The target is a head-tail adaptor from Rhodobacterales: MQSGKLQHRIDLQRQTETLGPGRVPVQTWATYASGRADLRQAGVSEFLTTYGEGVTNNAVFLLRWLPGVSVADRVLHGGKVWNIVAIAEIGRRKGLELRVVAA

The starting binder is a nanobody: EVQLVESGGGLVQPGGSLRLSCAASGRTLSTITMAWYRQAPGKGRELVAGIFISGYINYADSVKGRFTISRDNAKNTLYLQMNSLRPEDTAVYYCAAEAPPFDDDDDGIHPVKTYWGQGTLVTVSS

Computed backbone of the complex, before any changes:
Amino acid sequence: MQSGKLQHRIDLQRQTETLGPGRVPVQTWATYASGRADLRQAGVSEFLTTYGEGVTNNAVFLLRWLPGVSVADRVLHGGKVWNIVAIAEIGRRKGLELRVVAA
Amino acid sequence: EVQLVESGGGLVQPGGSLRLSCAASGRTLSTITMAWYRQAPGKGRELVAGIFISGYINYADSVKGRFTISRDNAKNTLYLQMNSLRPEDTAVYYCAAEAPPFDDDDDGIHPVKTYWGQGTLVTVSS
């Protein structure tokens, strides 16, 4: 089975506050980690019942373990932004499962 | 271990254009996140545009439609095409790379470090 390799490139981002034009505070996204992940298809009906109607762009990313990821973070993949809706540790610090939906 | 050298800054009139270049060495540009930041006098450094390892491209709202980020992988060079320049675009522009501190030809995901160039001054004034 070929689907075990971590072939997809992702960026993990977290919001930070910066000063925009006119010194108005704005929230911006900064990458804090990047690398490779495995991409799996998630069941569409599961996402529809859990995370709202009409979500056709959902995914599950499997990556090596990284401390400190939160649902407030987001994933960049495939030229798109993905919001994290669930995080699960795999094994004992072996990996992470990130359930995501298109922003 | 990423070295970045910016060029192309200068004095330009409002409405004018400039193209900034950032020559990178030590890493292949196509495998890392690259960005342009700017810092006006007395202000914090702000993101202008980024090309991310995932293929995502982001622009600050203040430059959308006027600035275009691009890269030439054969020359290992990042560009920022700046059109319709305004006095508020006056700043030192910095090239940045966001990558792990080592070659990441593995299956992992790693915290990134930001590498900065020396900056190139852009002044928009009549």

All structures and binding effects described here are computed, not measured. Residues are numbered sequentially along each chain, without an antibody numbering scheme.

The nanobody's CDR1 and CDR2 gather around target Asp11, which hydrogen-bonds with binder Thr33 and Ser54, while binder Phe52 and Tyr56 rest on target Leu76. CDR3 runs alongside the target chain, its Gly108, His110 and Val112 pairing backbone to backbone with target Arg36, Ser34 and Tyr32. This design is the first template, and a mutant replaces the template only by outperforming it.

The first mutant changes phenylalanine 52 to tyrosine and proline 111 to phenylalanine. Phe52 lies against target Asp11 and Leu76, while Pro111, in CDR3, grazes target Tyr32, Ala33 and Leu66. The predicted effect on binding is strongly favorable. Tyr52 keeps the same neighbors, and Phe111 settles against target Tyr32, Leu66 and Pro67. The new hydroxyl or the fuller nonpolar contact may help, but neither is tested alone. Both swaps enter the template.

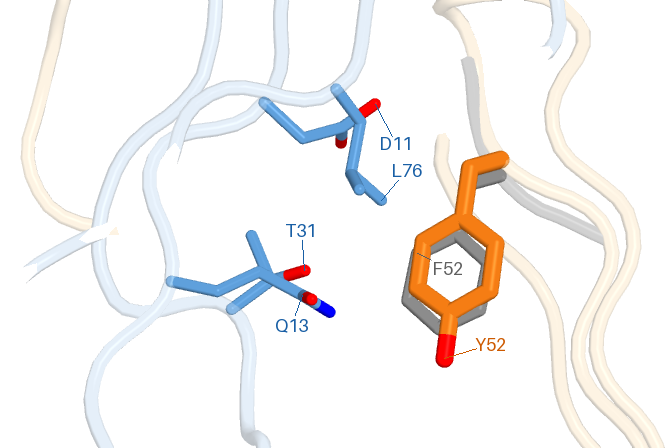
Phenylalanine 52 to tyrosine beside target Asp11 and Leu76, with the old side chain gray, the new one orange and target residues blue. Throughout, dashed lines are the polar contacts of just the one model drawn; only those that persist from model to model count as bonds in the text.

Next come isoleucine 53 to leucine and isoleucine 109 to phenylalanine. Ile53, in CDR2, contacts target Arg9, Ile10, Ser34 and Gly35; Ile109, in CDR3, nestles among target Ile10, Leu12, Leu63 and Leu66. For predicted binding, the pair is highly detrimental, and the template stands. No reliable complex emerges, possibly because a rigid ring fits poorly where isoleucine sat.

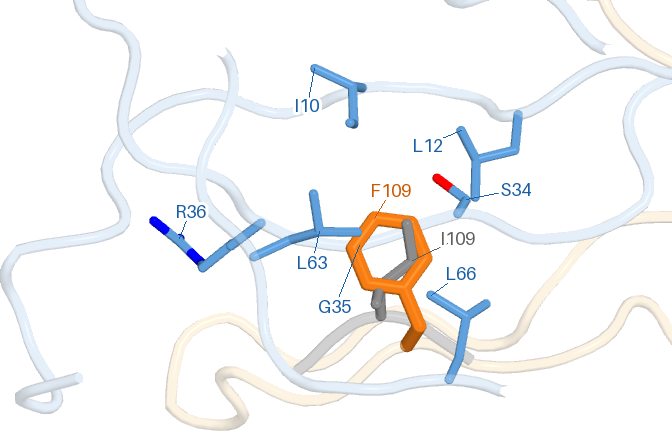
Isoleucine 109 to phenylalanine among target Ile10, Leu12, Leu63 and Leu66.

Threonine 31 to leucine is paired with serine 54 to tryptophan. The binder's Thr31 brushes target Arg9, while Ser54 hydrogen-bonds with target Asp11, Gly78 and Gly79. This mutant's predicted affinity falls sharply, and it is set aside. Its placement is uncertain, but tryptophan lacks serine's hydroxyl and probably crowds this snug site.

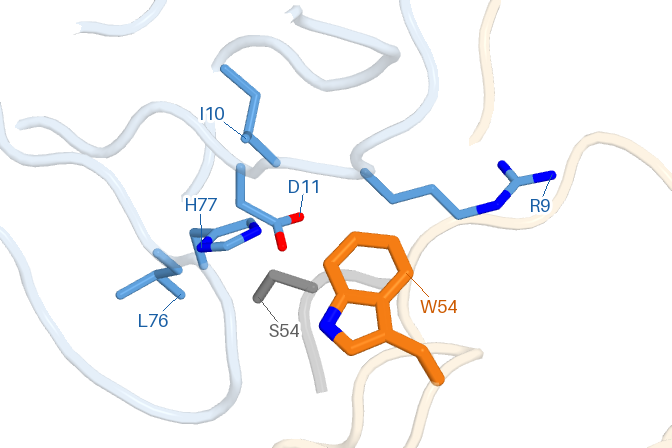
Serine 54 to tryptophan, laid onto the template's pose, near target Arg9, Asp11 and Leu76.

Another mutant takes tyrosine 56 to leucine and aspartate 106 to tyrosine. Tyr56 covers target Leu76, Gly79, Lys80 and Val81, whereas Asp106 just reaches target Arg36. The computed effect is strongly unfavorable, so neither swap is kept. No dependable pose is found; leucine may cover this surface less well than a flat ring, and CDR3 loses a negative charge near an arginine.

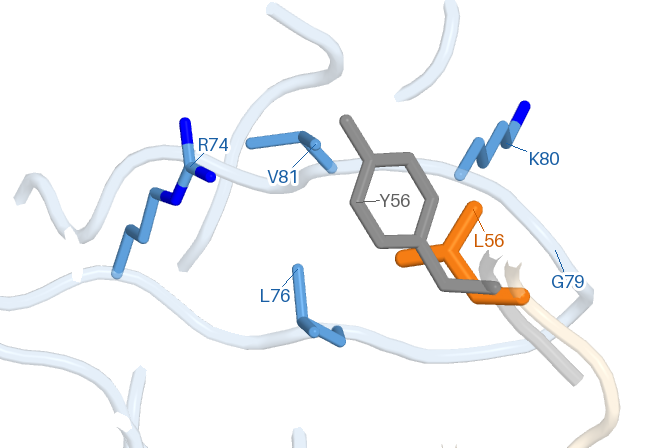
Tyrosine 56 to leucine, laid onto the template's pose, by target Leu76, Lys80 and Val81.

Leucine 29 to isoleucine comes with glutamate 98 to leucine. Leu29, in CDR1, has no lasting target contact, and Glu98, in CDR3, skims target Thr31. For modelled binding, the pair is beneficial, and both join the template. Ile29 still has no steady partner, while Leu98 now rests on target Thr31. A nonpolar side chain may suit that threonine's methyl group better than a charge does, though position 29 could contribute indirectly.

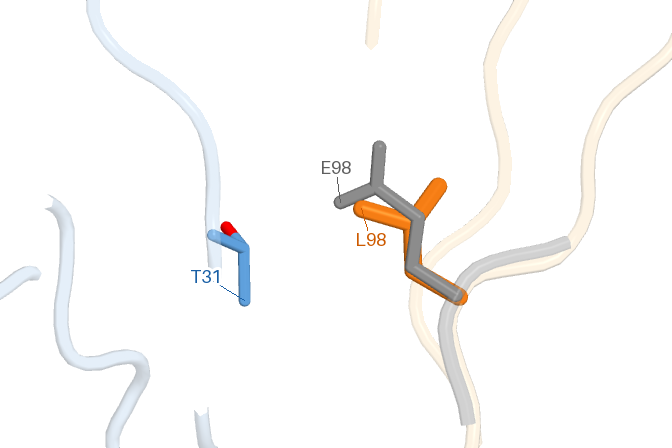
Glutamate 98 to leucine beside target Thr31.

The next swaps are tyrosine 56 to phenylalanine and glycine 108 to glutamate. Tyr56 spans target Leu76, Gly79, Lys80 and Val81, and Gly108 bonds to the backbone of target Arg36. Predicted affinity decreases, leaving the template unchanged. Phe56 loses target Lys80, and Glu108 leans on target Arg64. The backbone bond passes to binder Asp107, and binder Asp105 loses its salt bridge to target Arg36, suggesting that the loop shifts to accommodate a side chain.

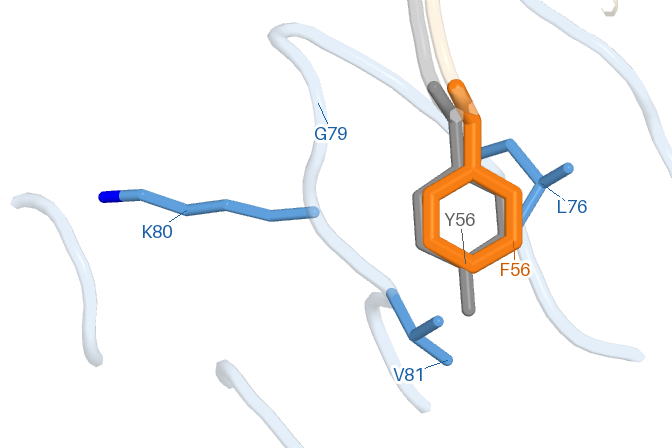
Tyrosine 56 to phenylalanine against target Leu76, Gly79, Lys80 and Val81.

Threonine 33 to arginine and aspartate 105 to tyrosine follow. Thr33 hydrogen-bonds to target Asp11, and Asp105 pairs with target Arg36. The prediction is strongly unfavorable, and the mutant is dropped without a trustworthy pose. Arginine could attract aspartate but may be too long here, and tyrosine cannot form the salt bridge.

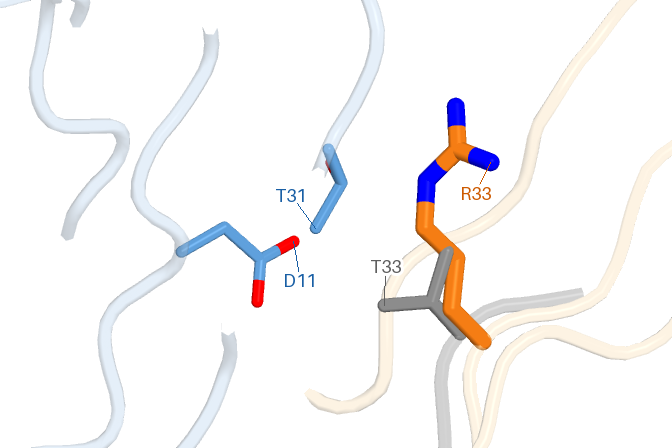
Threonine 33 to arginine near target Asp11 and Thr31.

Tyrosine 52 to lysine is tried with isoleucine 109 to glutamine. Tyr52 contacts target Asp11 and Leu76, and Ile109 occupies the hydrophobic patch around target Leu12. For computed binding, this is severely detrimental, so the template stays. The complex is poorly defined, plausibly because both swaps put polar groups against leucines.

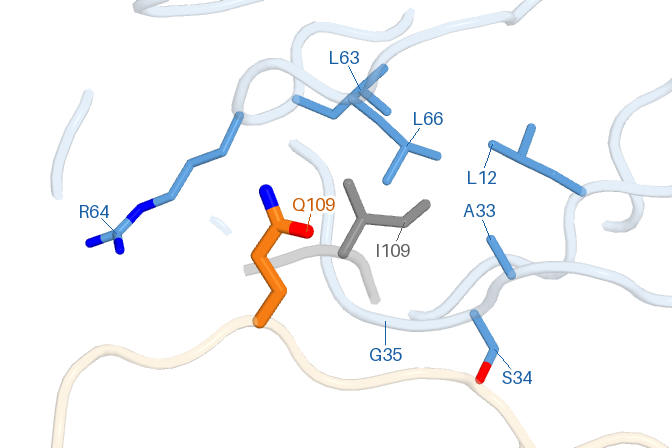
Isoleucine 109 to glutamine, laid onto the template's pose, among target Leu12, Leu63 and Leu66.

Isoleucine 53 to leucine now accompanies valine 112 to proline. Ile53 leans on target Arg9; Val112 lies along target Thr31, Tyr32 and Ala33. Expected affinity drops steeply, and both swaps are discarded. No clear binding mode results. Proline has no amide hydrogen and may disrupt the backbone pairing with target Tyr32, although Leu53 could share the blame.

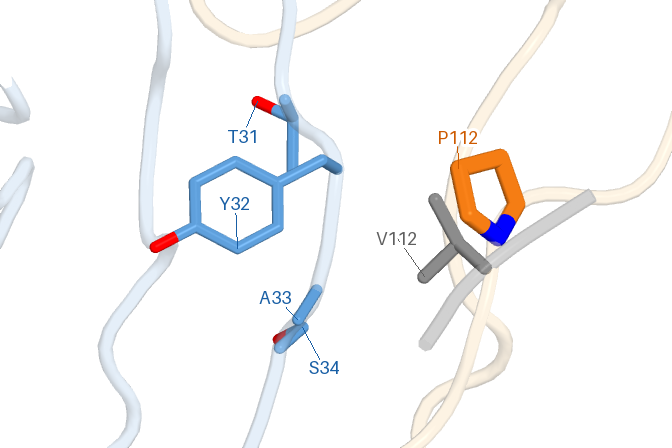
Valine 112 to proline along target Thr31, Tyr32, Ala33 and Ser34.

The next mutant carries threonine 31 to lysine and phenylalanine 111 to valine. Binder Thr31 lightly contacts target Arg9, and Phe111 rests on target Tyr32, Leu66 and Pro67. Essentially no effect on binding is predicted, and the template is retained. Lys31 stays peripheral, and Val111 only grazes the target. The ring at 111 thus seems dispensable, unless the lysine offsets its loss.

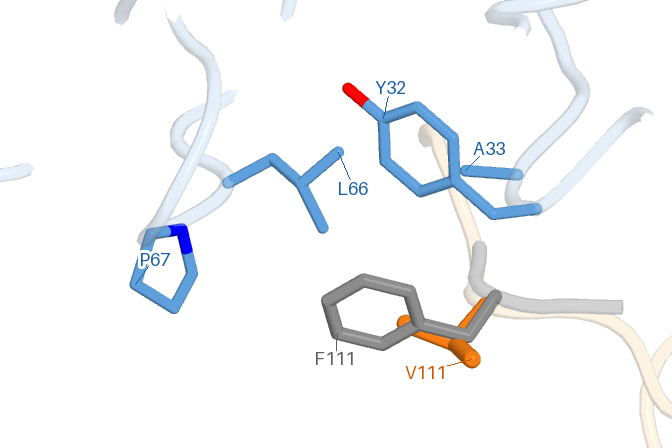
Phenylalanine 111 to valine by target Tyr32, Leu66 and Pro67.

Isoleucine 53 to lysine is combined with aspartate 107 to glutamate. Ile53 touches target Arg9, and Asp107 touches target Leu6. For predicted binding, the combination is very detrimental, and it goes no further. With no credible pose to inspect, repulsion between the lysine and target Arg9 is only a plausible guess.

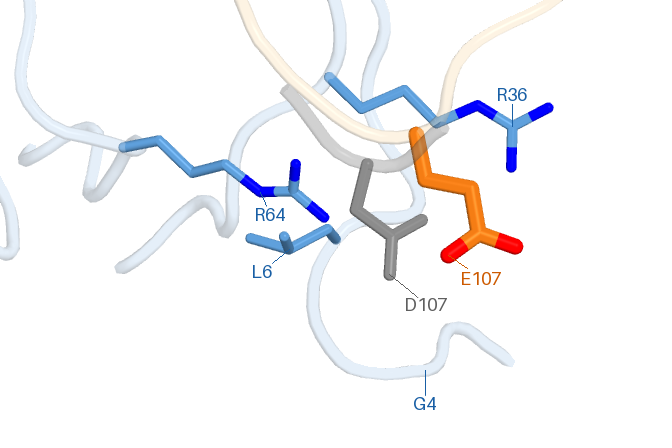
Aspartate 107 to glutamate near target Leu6, Arg36 and Arg64.

Then come serine 54 to aspartate and isoleucine 109 to asparagine. Ser54 bonds to target Asp11, while Ile109 meets target Ile10, Leu12, Leu63 and Leu66. Modelled affinity decreases greatly, and the template holds. The binder finds no settled position, perhaps because one swap brings two negative charges together and the other puts an amide in a hydrophobic site.

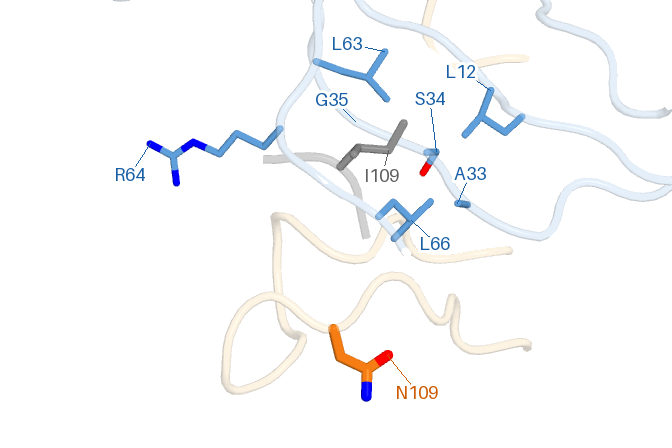
Isoleucine 109 to asparagine, laid onto the template's pose, among target Leu12, Leu63 and Leu66.

Threonine 33 to glutamate goes with aspartate 107 to serine, replacing partners of target Asp11 and Leu6, respectively. The computed effect is strongly unfavorable, and neither is adopted. The pose is unresolved, but glutamate may repel target Asp11, and serine removes a negative charge near target Arg36 and Arg64.

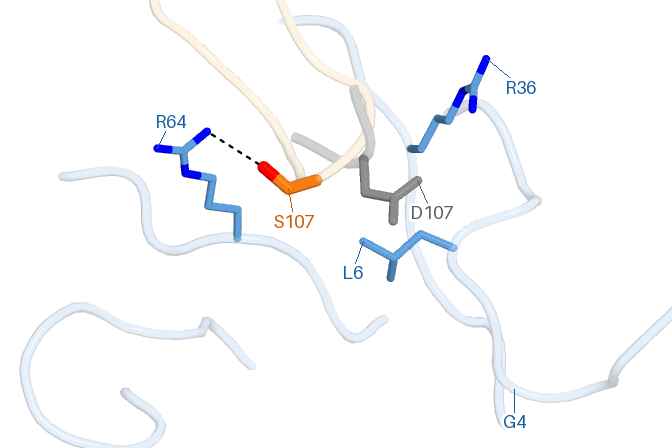
Aspartate 107 to serine near target Leu6, Arg36 and Arg64.

Another mutant changes threonine 33 to serine and glycine 55 to serine. Thr33 bonds to target Asp11, and Gly55, in CDR2, brushes target Gly79. For predicted binding, these swaps are beneficial, and both enter the template. Ser33 keeps the hydrogen bond, and Ser55 remains marginal. Binder Ile53 gains contact with target Ile10, while binder Ser54 loses a bond to the backbone of target Leu76. These small shifts do not explain the gain.

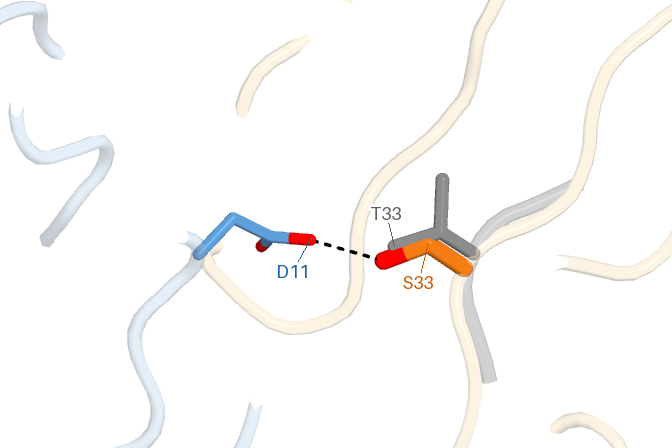
Threonine 33 to serine beside target Asp11.

Serine 54 to tyrosine is paired with phenylalanine 111 to methionine. Ser54 bonds with target Asp11, Gly78 and Gly79, and Phe111 covers target Tyr32, Leu66 and Pro67. Computed affinity decreases, so the template remains. Tyr54 trades those bonds for one to the backbone of target Arg9, Met111 loses target Pro67, and binder Tyr52 leaves target Asp11 for target Trp29 and Thr31. The bulk at 54 probably displaces the nanobody.

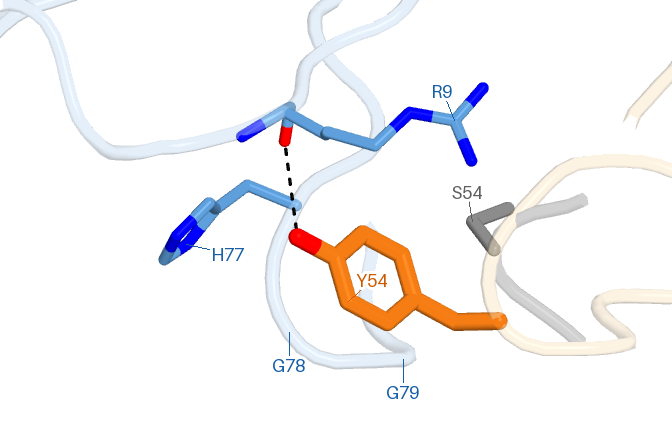
Serine 54 to tyrosine, with the template laid onto the new pose, near target Arg9, His77, Gly78 and Gly79.

Serine 54 to asparagine comes with tyrosine 56 to phenylalanine. Ser54 bonds with target Asp11, Gly78 and Gly79, and Tyr56 covers target Leu76, Gly79, Lys80 and Val81. The prediction is strongly unfavorable, and neither swap is kept. Asn54 makes only glancing contacts, and Phe56 retains just target Leu76 and Val81. Even modest growth at 54 may break its hydrogen bonds, and the missing hydroxyl at 56 may add to the cost.

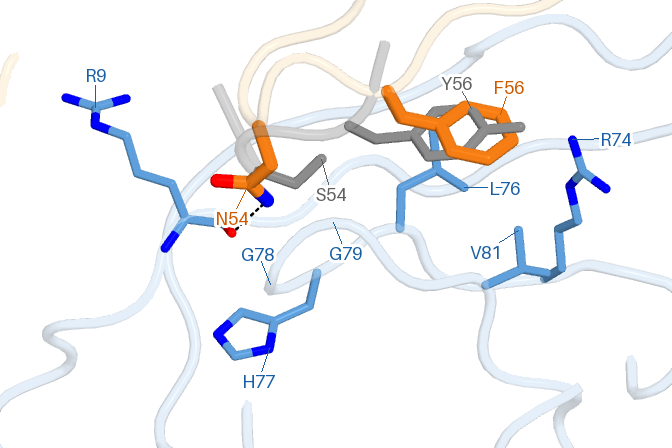
Serine 54 to asparagine and tyrosine 56 to phenylalanine near target Arg9, Leu76, Gly79 and Val81.

The best design carries Ile29, Ser33, Tyr52, Ser55, Leu98 and Phe111, has a confidently modelled interface, and is predicted to bind far better than the start: EVQLVESGGGLVQPGGSLRLSCAASGRTISTISMAWYRQAPGKGRELVAGIYISSYINYADSVKGRFTISRDNAKNTLYLQMNSLRPEDTAVYYCAALAPPFDDDDDGIHFVKTYWGQGTLVTVSS

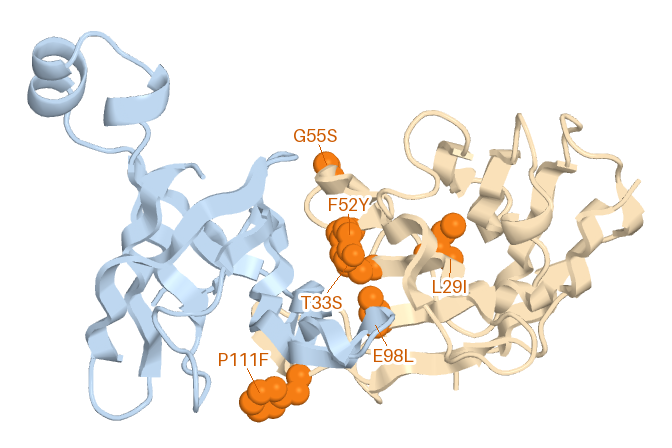
The final complex, with the target pale blue, the binder pale orange and side chains that differ from the start as orange spheres.

Because the swaps come in pairs, preferences at single positions remain inferences. The predictions favor small hydroxyl-bearing residues at binder positions 33 and 54 to bond with target Asp11, tyrosines at 52 and 56 over target Leu76, and isoleucine at 53 beside target Arg9. In CDR3 they favor Ile109 in the hydrophobic patch, Asp105 near target Arg36, probably Leu98 against target Thr31, and intact backbone pairing through Gly108, His110 and Val112. Binder positions 31 and 111 appear more forgiving. The predictions argue against bulk or charge at 33 and 54, lysine at 52 or 53, polar or aromatic residues at 109, and swaps likely to disturb the CDR3 backbone, such as glutamate at 108 or proline at 112.